The target was the LuxR C-terminal-related transcriptional regulator from Escherichia.

Target sequence: MSNEQKTCYIRARIKEHDITAHAWISLSLTDAECDVLELLIKGYTVTQISRFRDRSPKTVSTQKYQIYKKLEIRNDTTFWLDFSLSPYVKIIFMHQNKSVNGVLPLHYK

Starting nanobody, numbered sequentially along the chain: QLQLVESGGGLVQAGGSMRLSCAASRNIEFYFAGWHRQAPGKQRELVAKIVGDYARYADSVKGRFTISRDNTKNTVYLQMNSLKVEDTAVYYCAAEDPETAGEYWGQGTQVTVSS

A model of the two together, with the target as the first chain:
């Protein structure tokens, strides 16, 4: 616990598609990077993330750039494709009203 | 417009617990919702924020307070444990529309912690 490397787990509901995304990141992201990534996955812009986290947009942009570099994401346009294909990301989508080839995450209740 | 109504405040002894509720007039799941407080003679300060399931806390309340939500009731909660006299303040529910940066505030509820 005290000095062990943490994996980043993100759960995000995507209302427009009635789907919940579950993502496990095997790389060591900083706590700030994990938090920013979670908000990016939820669909917030750098400006919106800046307001929620009380950080400058430049700070958030730098964190976003580091996340992209670490996870092999090329740019905003390719975000979801590259994120889903990243060798450091396991992602599952769960449909709220139907089973969607999904496996319930062992960590989520 | 969006209306926010706080409830649950009152008098409590130090070491005690209290839960505040903020009922929203419509769904605010994707808004930046939160609690702020203002003690007499001090500036209003953030206590906790939430969007979806993601929450942030002021350092002074970490480990003692928990923000949560029930989207079926359009309600945001603040569970306050291990209360201290310095937690005495008027607590305000707030919500921000991420798209417009528009802010909505409740009228506040008094929390008084006696020693």

All structures and effects on binding described here were computed, and none was measured.

The first candidate combined E to D at position 29, R to L at position 56 and E to R at position 99, and was predicted to weaken binding. In the binder's CDR2, R56 had lain against target F52 and R53, hydrogen-bonded to the F52 backbone and formed a salt bridge with target D54. Leucine kept only the F52 packing. Binder position 29 switched its salt bridge from target R13 to K15, while position 99 stayed peripheral. Losing the arginine was a plausible cause, though the substitutions were not separated. The start remained the working design.

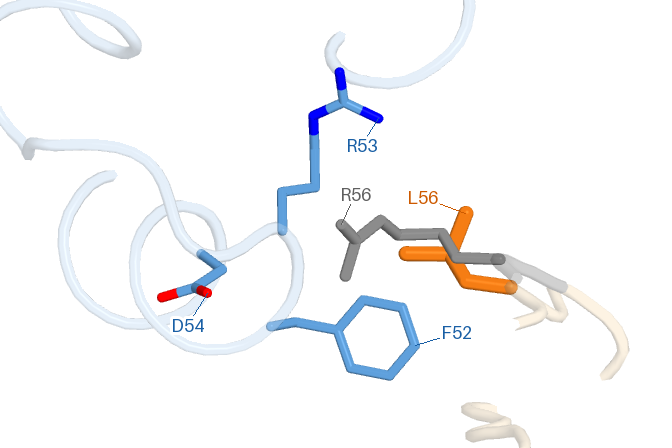
R to L at position 56 beside target F52, R53 and D54, with the old side chain gray, the new one orange and target residues blue. Dashes in these pictures mark polar contacts in a single prediction; the text follows the consensus of the predictions, so the two can differ.

E to Q at position 96 was predicted to be deleterious. This CDR3 glutamate had formed a salt bridge with target R51, and the glutamine variant could not be placed reliably on the target. Since glutamine is similar in size but neutral, the charge probably mattered.

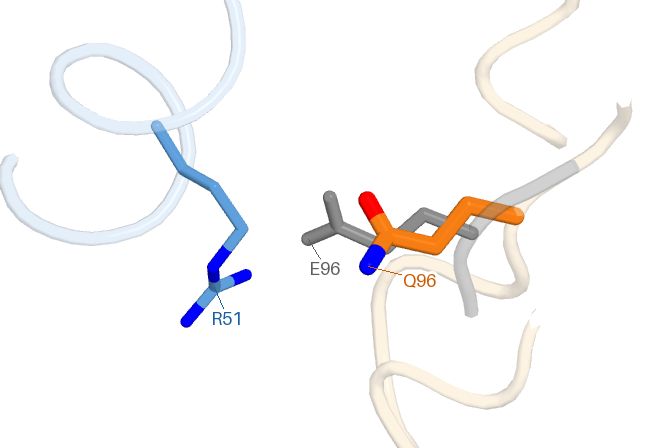
E to Q at position 96, with target R51.

E to W at position 96 gave a large predicted loss. Again no dependable binding geometry emerged. Tryptophan removed the charge that had paired with target R51, and its bulky ring may also have crowded the site.

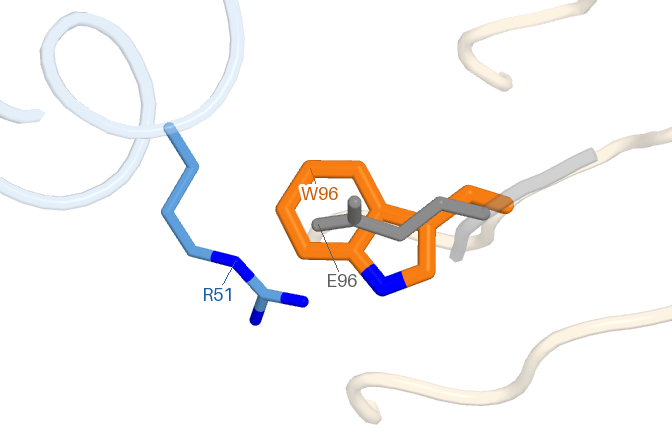
E to W at position 96, with target R51.

P to I at position 98 was predicted to strengthen binding, and this candidate became the working design. The CDR3 proline had rested against target Y44 and Q48, with backbone hydrogen bonds to Q48 and R51. Isoleucine kept the Q48 packing and the R51 bond. Elsewhere, binder F32 and E96 gained packing against target R51 and binder D53 paired with target K42, while binder E29 and F30 lost their contacts. Replacing the rigid proline may have let the loops settle more favorably.

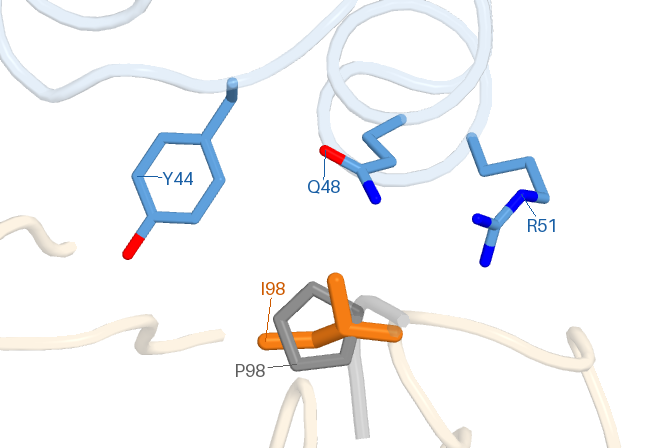
P to I at position 98, with target Y44, Q48 and R51.

With R to D at position 56, the nanobody was expected to be a much weaker binder. Arginine had engaged target F52, R53 and D54, whereas aspartate held no lasting contact. It was probably too short to span that stretch, and its charge was ill suited to target D54.

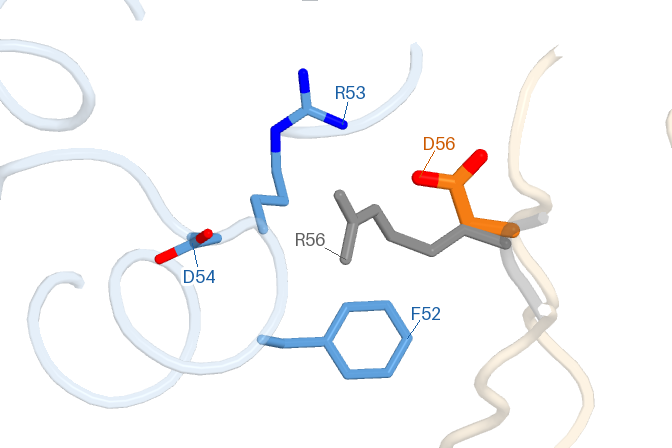
R to D at position 56, with target F52, R53 and D54.

Pairing F to D at position 32 with G to S at position 52 was predicted to be strongly deleterious. Binder F32, in CDR1, had packed against target Q48, R51 and F52, while binder G52 had only grazed target Y44. The modelled complex was unreliable. Loss of the aromatic ring seemed the likelier cause, although serine could have contributed.

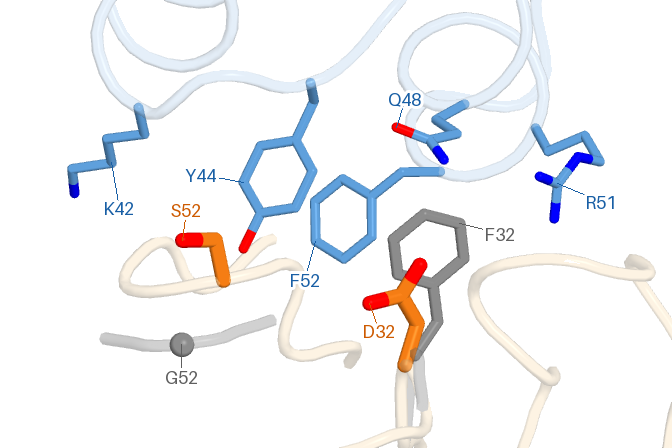
F to D at position 32 and G to S at position 52, overlaid on the earlier pose, with target K42, Y44, Q48, R51 and F52.

A candidate carrying D to R at position 53, Y to F at position 54 and I to T at position 98 produced a large predicted loss. It had no trustworthy pose, so only the former contacts offered clues. Arginine reversed the charge facing target K42, phenylalanine lacked the hydroxyl that had bonded to target D35, and threonine offered less nonpolar surface to target Q48. Their separate effects were unresolved.

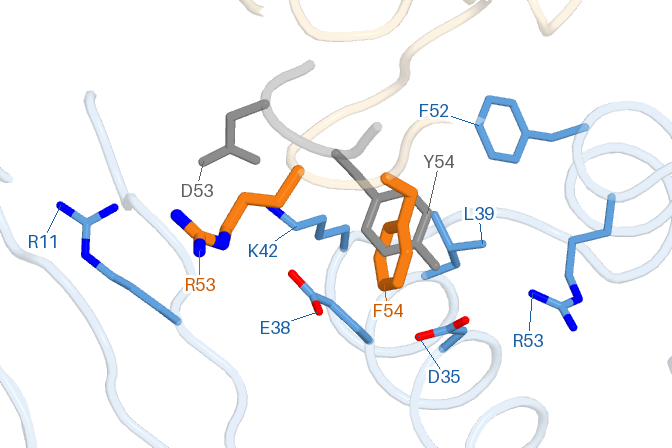
Y to F at position 54 and D to R at position 53, with target residues including D35, E38, K42 and F52.

I to D at position 50 was predicted to weaken binding greatly. The isoleucine had made only glancing contact with target F52, too little to explain the result, and the variant could not be positioned with confidence. A charge here may have disturbed the nanobody's own packing beneath CDR2.

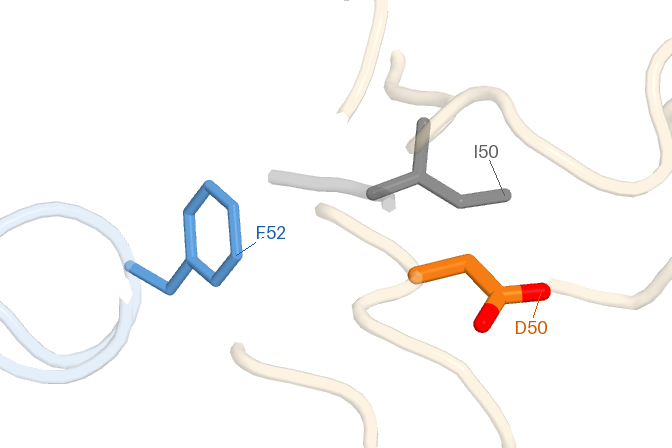
I to D at position 50, with target F52.

F to D at position 30 together with Y to L at position 54 brought a predicted gain, and both entered the working design. Binder F30 had lacked a stable partner, whereas aspartate formed a salt bridge with target K15. Leucine gave up the tyrosine's hydrogen bond to target D35 but still lay against D35, E38, L39 and F52, suggesting that this patch did not require a ring or hydroxyl. Binder I98 added contacts with target Y44 and Q48, while binder D53 lost its bridge to target K42. Neither substitution could be credited alone.

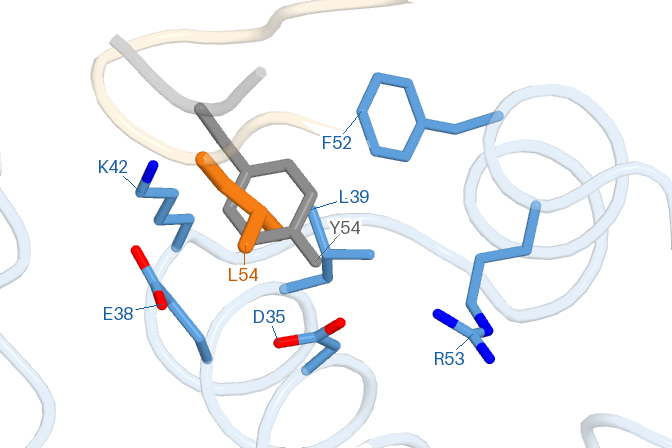
Y to L at position 54, with target D35, E38, L39, K42, F52 and R53.

Combining R to K at position 56 with I to L at position 98 was expected to give a far weaker binder. Lysine preserved the salt bridge to target D54 but lost the packing against F52 and R53 and the bond to the F52 backbone. Leucine retained contact with target Y44 and R51 but let go of Q48. With charge and hydrophobicity conserved, side-chain shape apparently mattered at one or both positions.

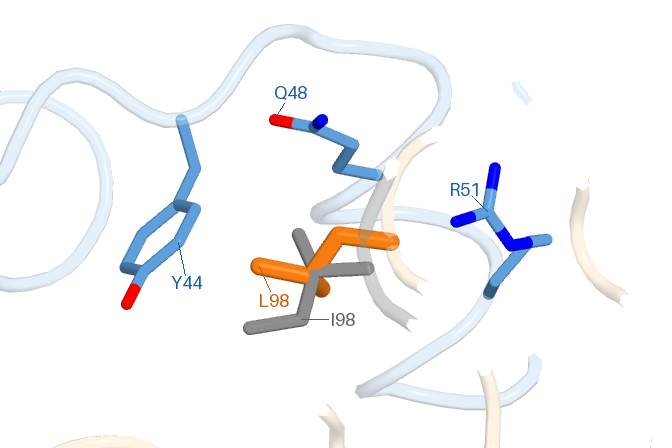
I to L at position 98, with target Y44, Q48 and R51.

K to F at position 49, I to A at position 50 and R to N at position 56 were jointly predicted to be highly deleterious. Binder K49 and R56 had each paired with target D54, packed against target F52 and bonded to the nearby backbone. No reliable complex was obtained, plausibly because both positive charges had gone, though the smaller residue at position 50 may have contributed.

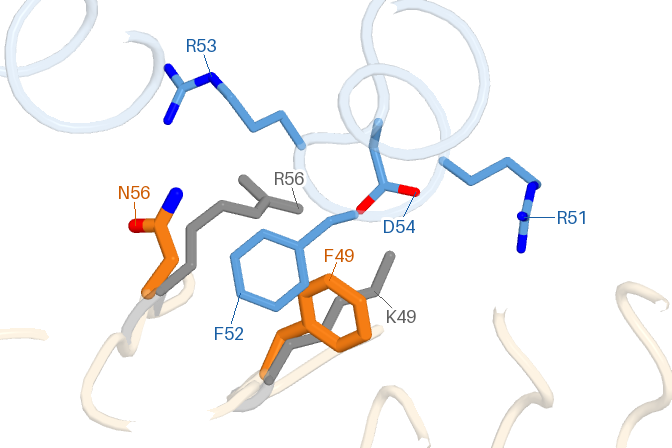
R to N at position 56 and K to F at position 49, overlaid on the earlier pose, with target R51, F52, R53 and D54.

The next candidate carried A to L at position 33, G to E at position 52 and D to E at position 97, and was predicted to be beneficial. All three passed into the working design. Where glycine had only brushed target K42, glutamate packed against K42 and Y44, forming a salt bridge with the first and a hydrogen bond with the second. Binder D53 regained its bridge to target K42, though close to the like charge of target E38, and binder D30 lost its bridge to target K15. Binder positions 33 and 97 still made little or no contact, so position 52 was the likeliest contributor, although it was not tested alone.

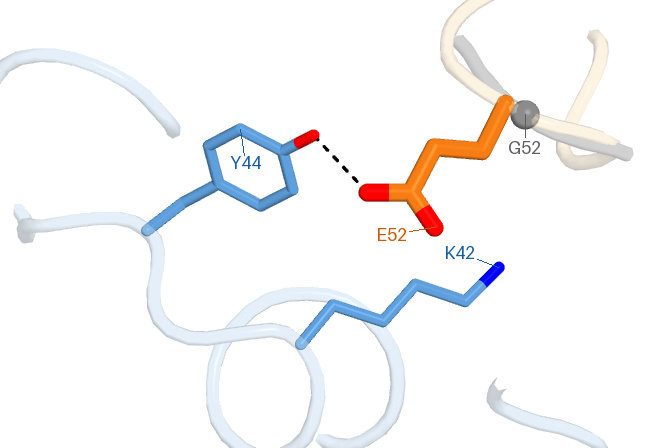
G to E at position 52, with target K42 and Y44.

F to D at position 32 plus E to D at position 52 led to a large predicted loss. The binder shifted, and both aspartates paired with target R51. The ring's packing was gone, position 52 exchanged target K42 and Y44 for a hydrogen bond to Q48, and binder K49 lost its hold on target F52. The new salt bridges apparently could not make up for this.

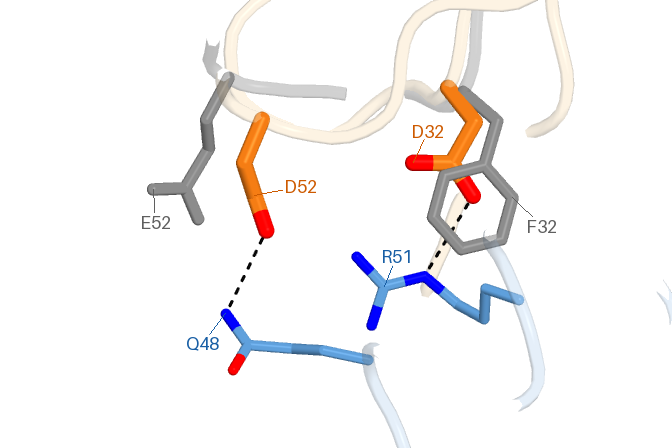
E to D at position 52 and F to D at position 32, with the earlier binder overlaid on the new pose, beside target Q48 and R51.

On its own, F to D at position 32 was also predicted to weaken binding severely. Aspartate packed and paired with target R51 but no longer reached Q48 or F52. The pose again moved, separating binder K49 from target F52. This substitution was thus sufficient for a large predicted loss, suggesting that the broad ring helped set the binder's orientation.

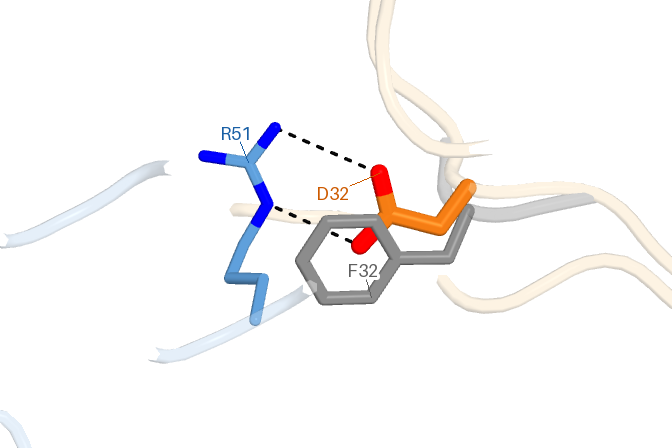
F to D at position 32, with the earlier binder overlaid on the new pose, beside target R51.

I to W at position 98 was expected to make a weaker binder. Tryptophan kept the packing against target Y44 and the backbone bond to R51, but lost both contacts with Q48, as leucine had. Binder F32 also traded target R51 for Y44. The compact, beta-branched isoleucine probably fitted better beside target Q48.

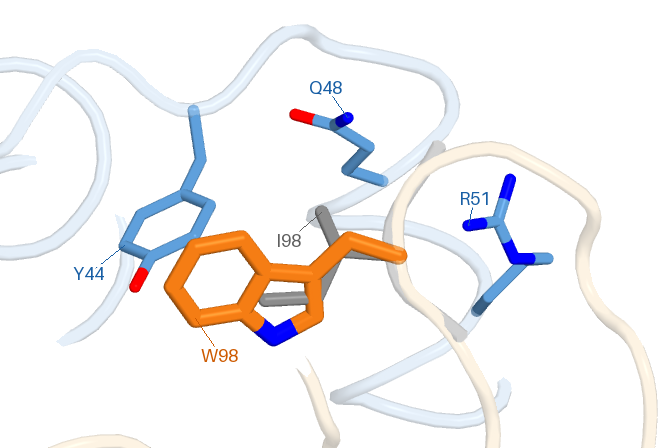
I to W at position 98, with target Y44, Q48 and R51.

R to T at position 56 came out as a predicted loss. Threonine still touched target F52 but gave up the R53 packing, the bonds to the target backbone and the D54 salt bridge. Like the other replacements here, it seemed unable to match arginine's combination of reach, charge and hydrogen-bond donors.

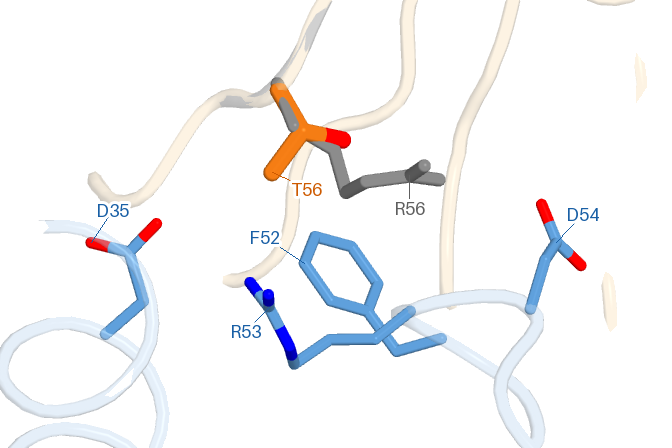
R to T at position 56, with target D35, F52, R53 and D54.

The best design overall was expected to be a much stronger binder than the start, and its interface was modelled with confidence. It carried F to D at position 30, A to L at position 33, G to E at position 52, Y to L at position 54, D to E at position 97 and P to I at position 98.

Final sequence: QLQLVESGGGLVQAGGSMRLSCAASRNIEDYFLGWHRQAPGKQRELVAKIVEDLARYADSVKGRFTISRDNTKNTVYLQMNSLKVEDTAVYYCAAEEIETAGEYWGQGTQVTVSS

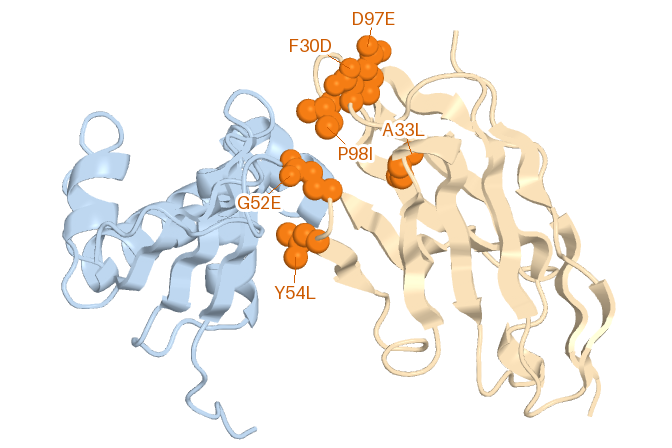
The whole final complex, with the target pale blue, the binder pale orange and side chains that differ from the start as orange spheres.

The predictions favored a binder that covered target Y44, Q48 and F52 with nonpolar side chains and matched the charges around them. In the binder, that meant an aromatic F32, a compact I98, and aliphatic V51 and L54, although V51 was never varied. Binder K49 and R56 supplied long basic side chains for target D54 and the adjacent backbone, and binder E96 supplied an acid for target R51. Binder E52 and D53 paired with target K42, though the evidence for binder positions 49, 52, 53 and 54 came only from combined substitutions. The predictions disfavored aspartate at binder positions 32 or 50, replacing the arginine at 56, removing the charge at 96 and placing a bulky ring at 98.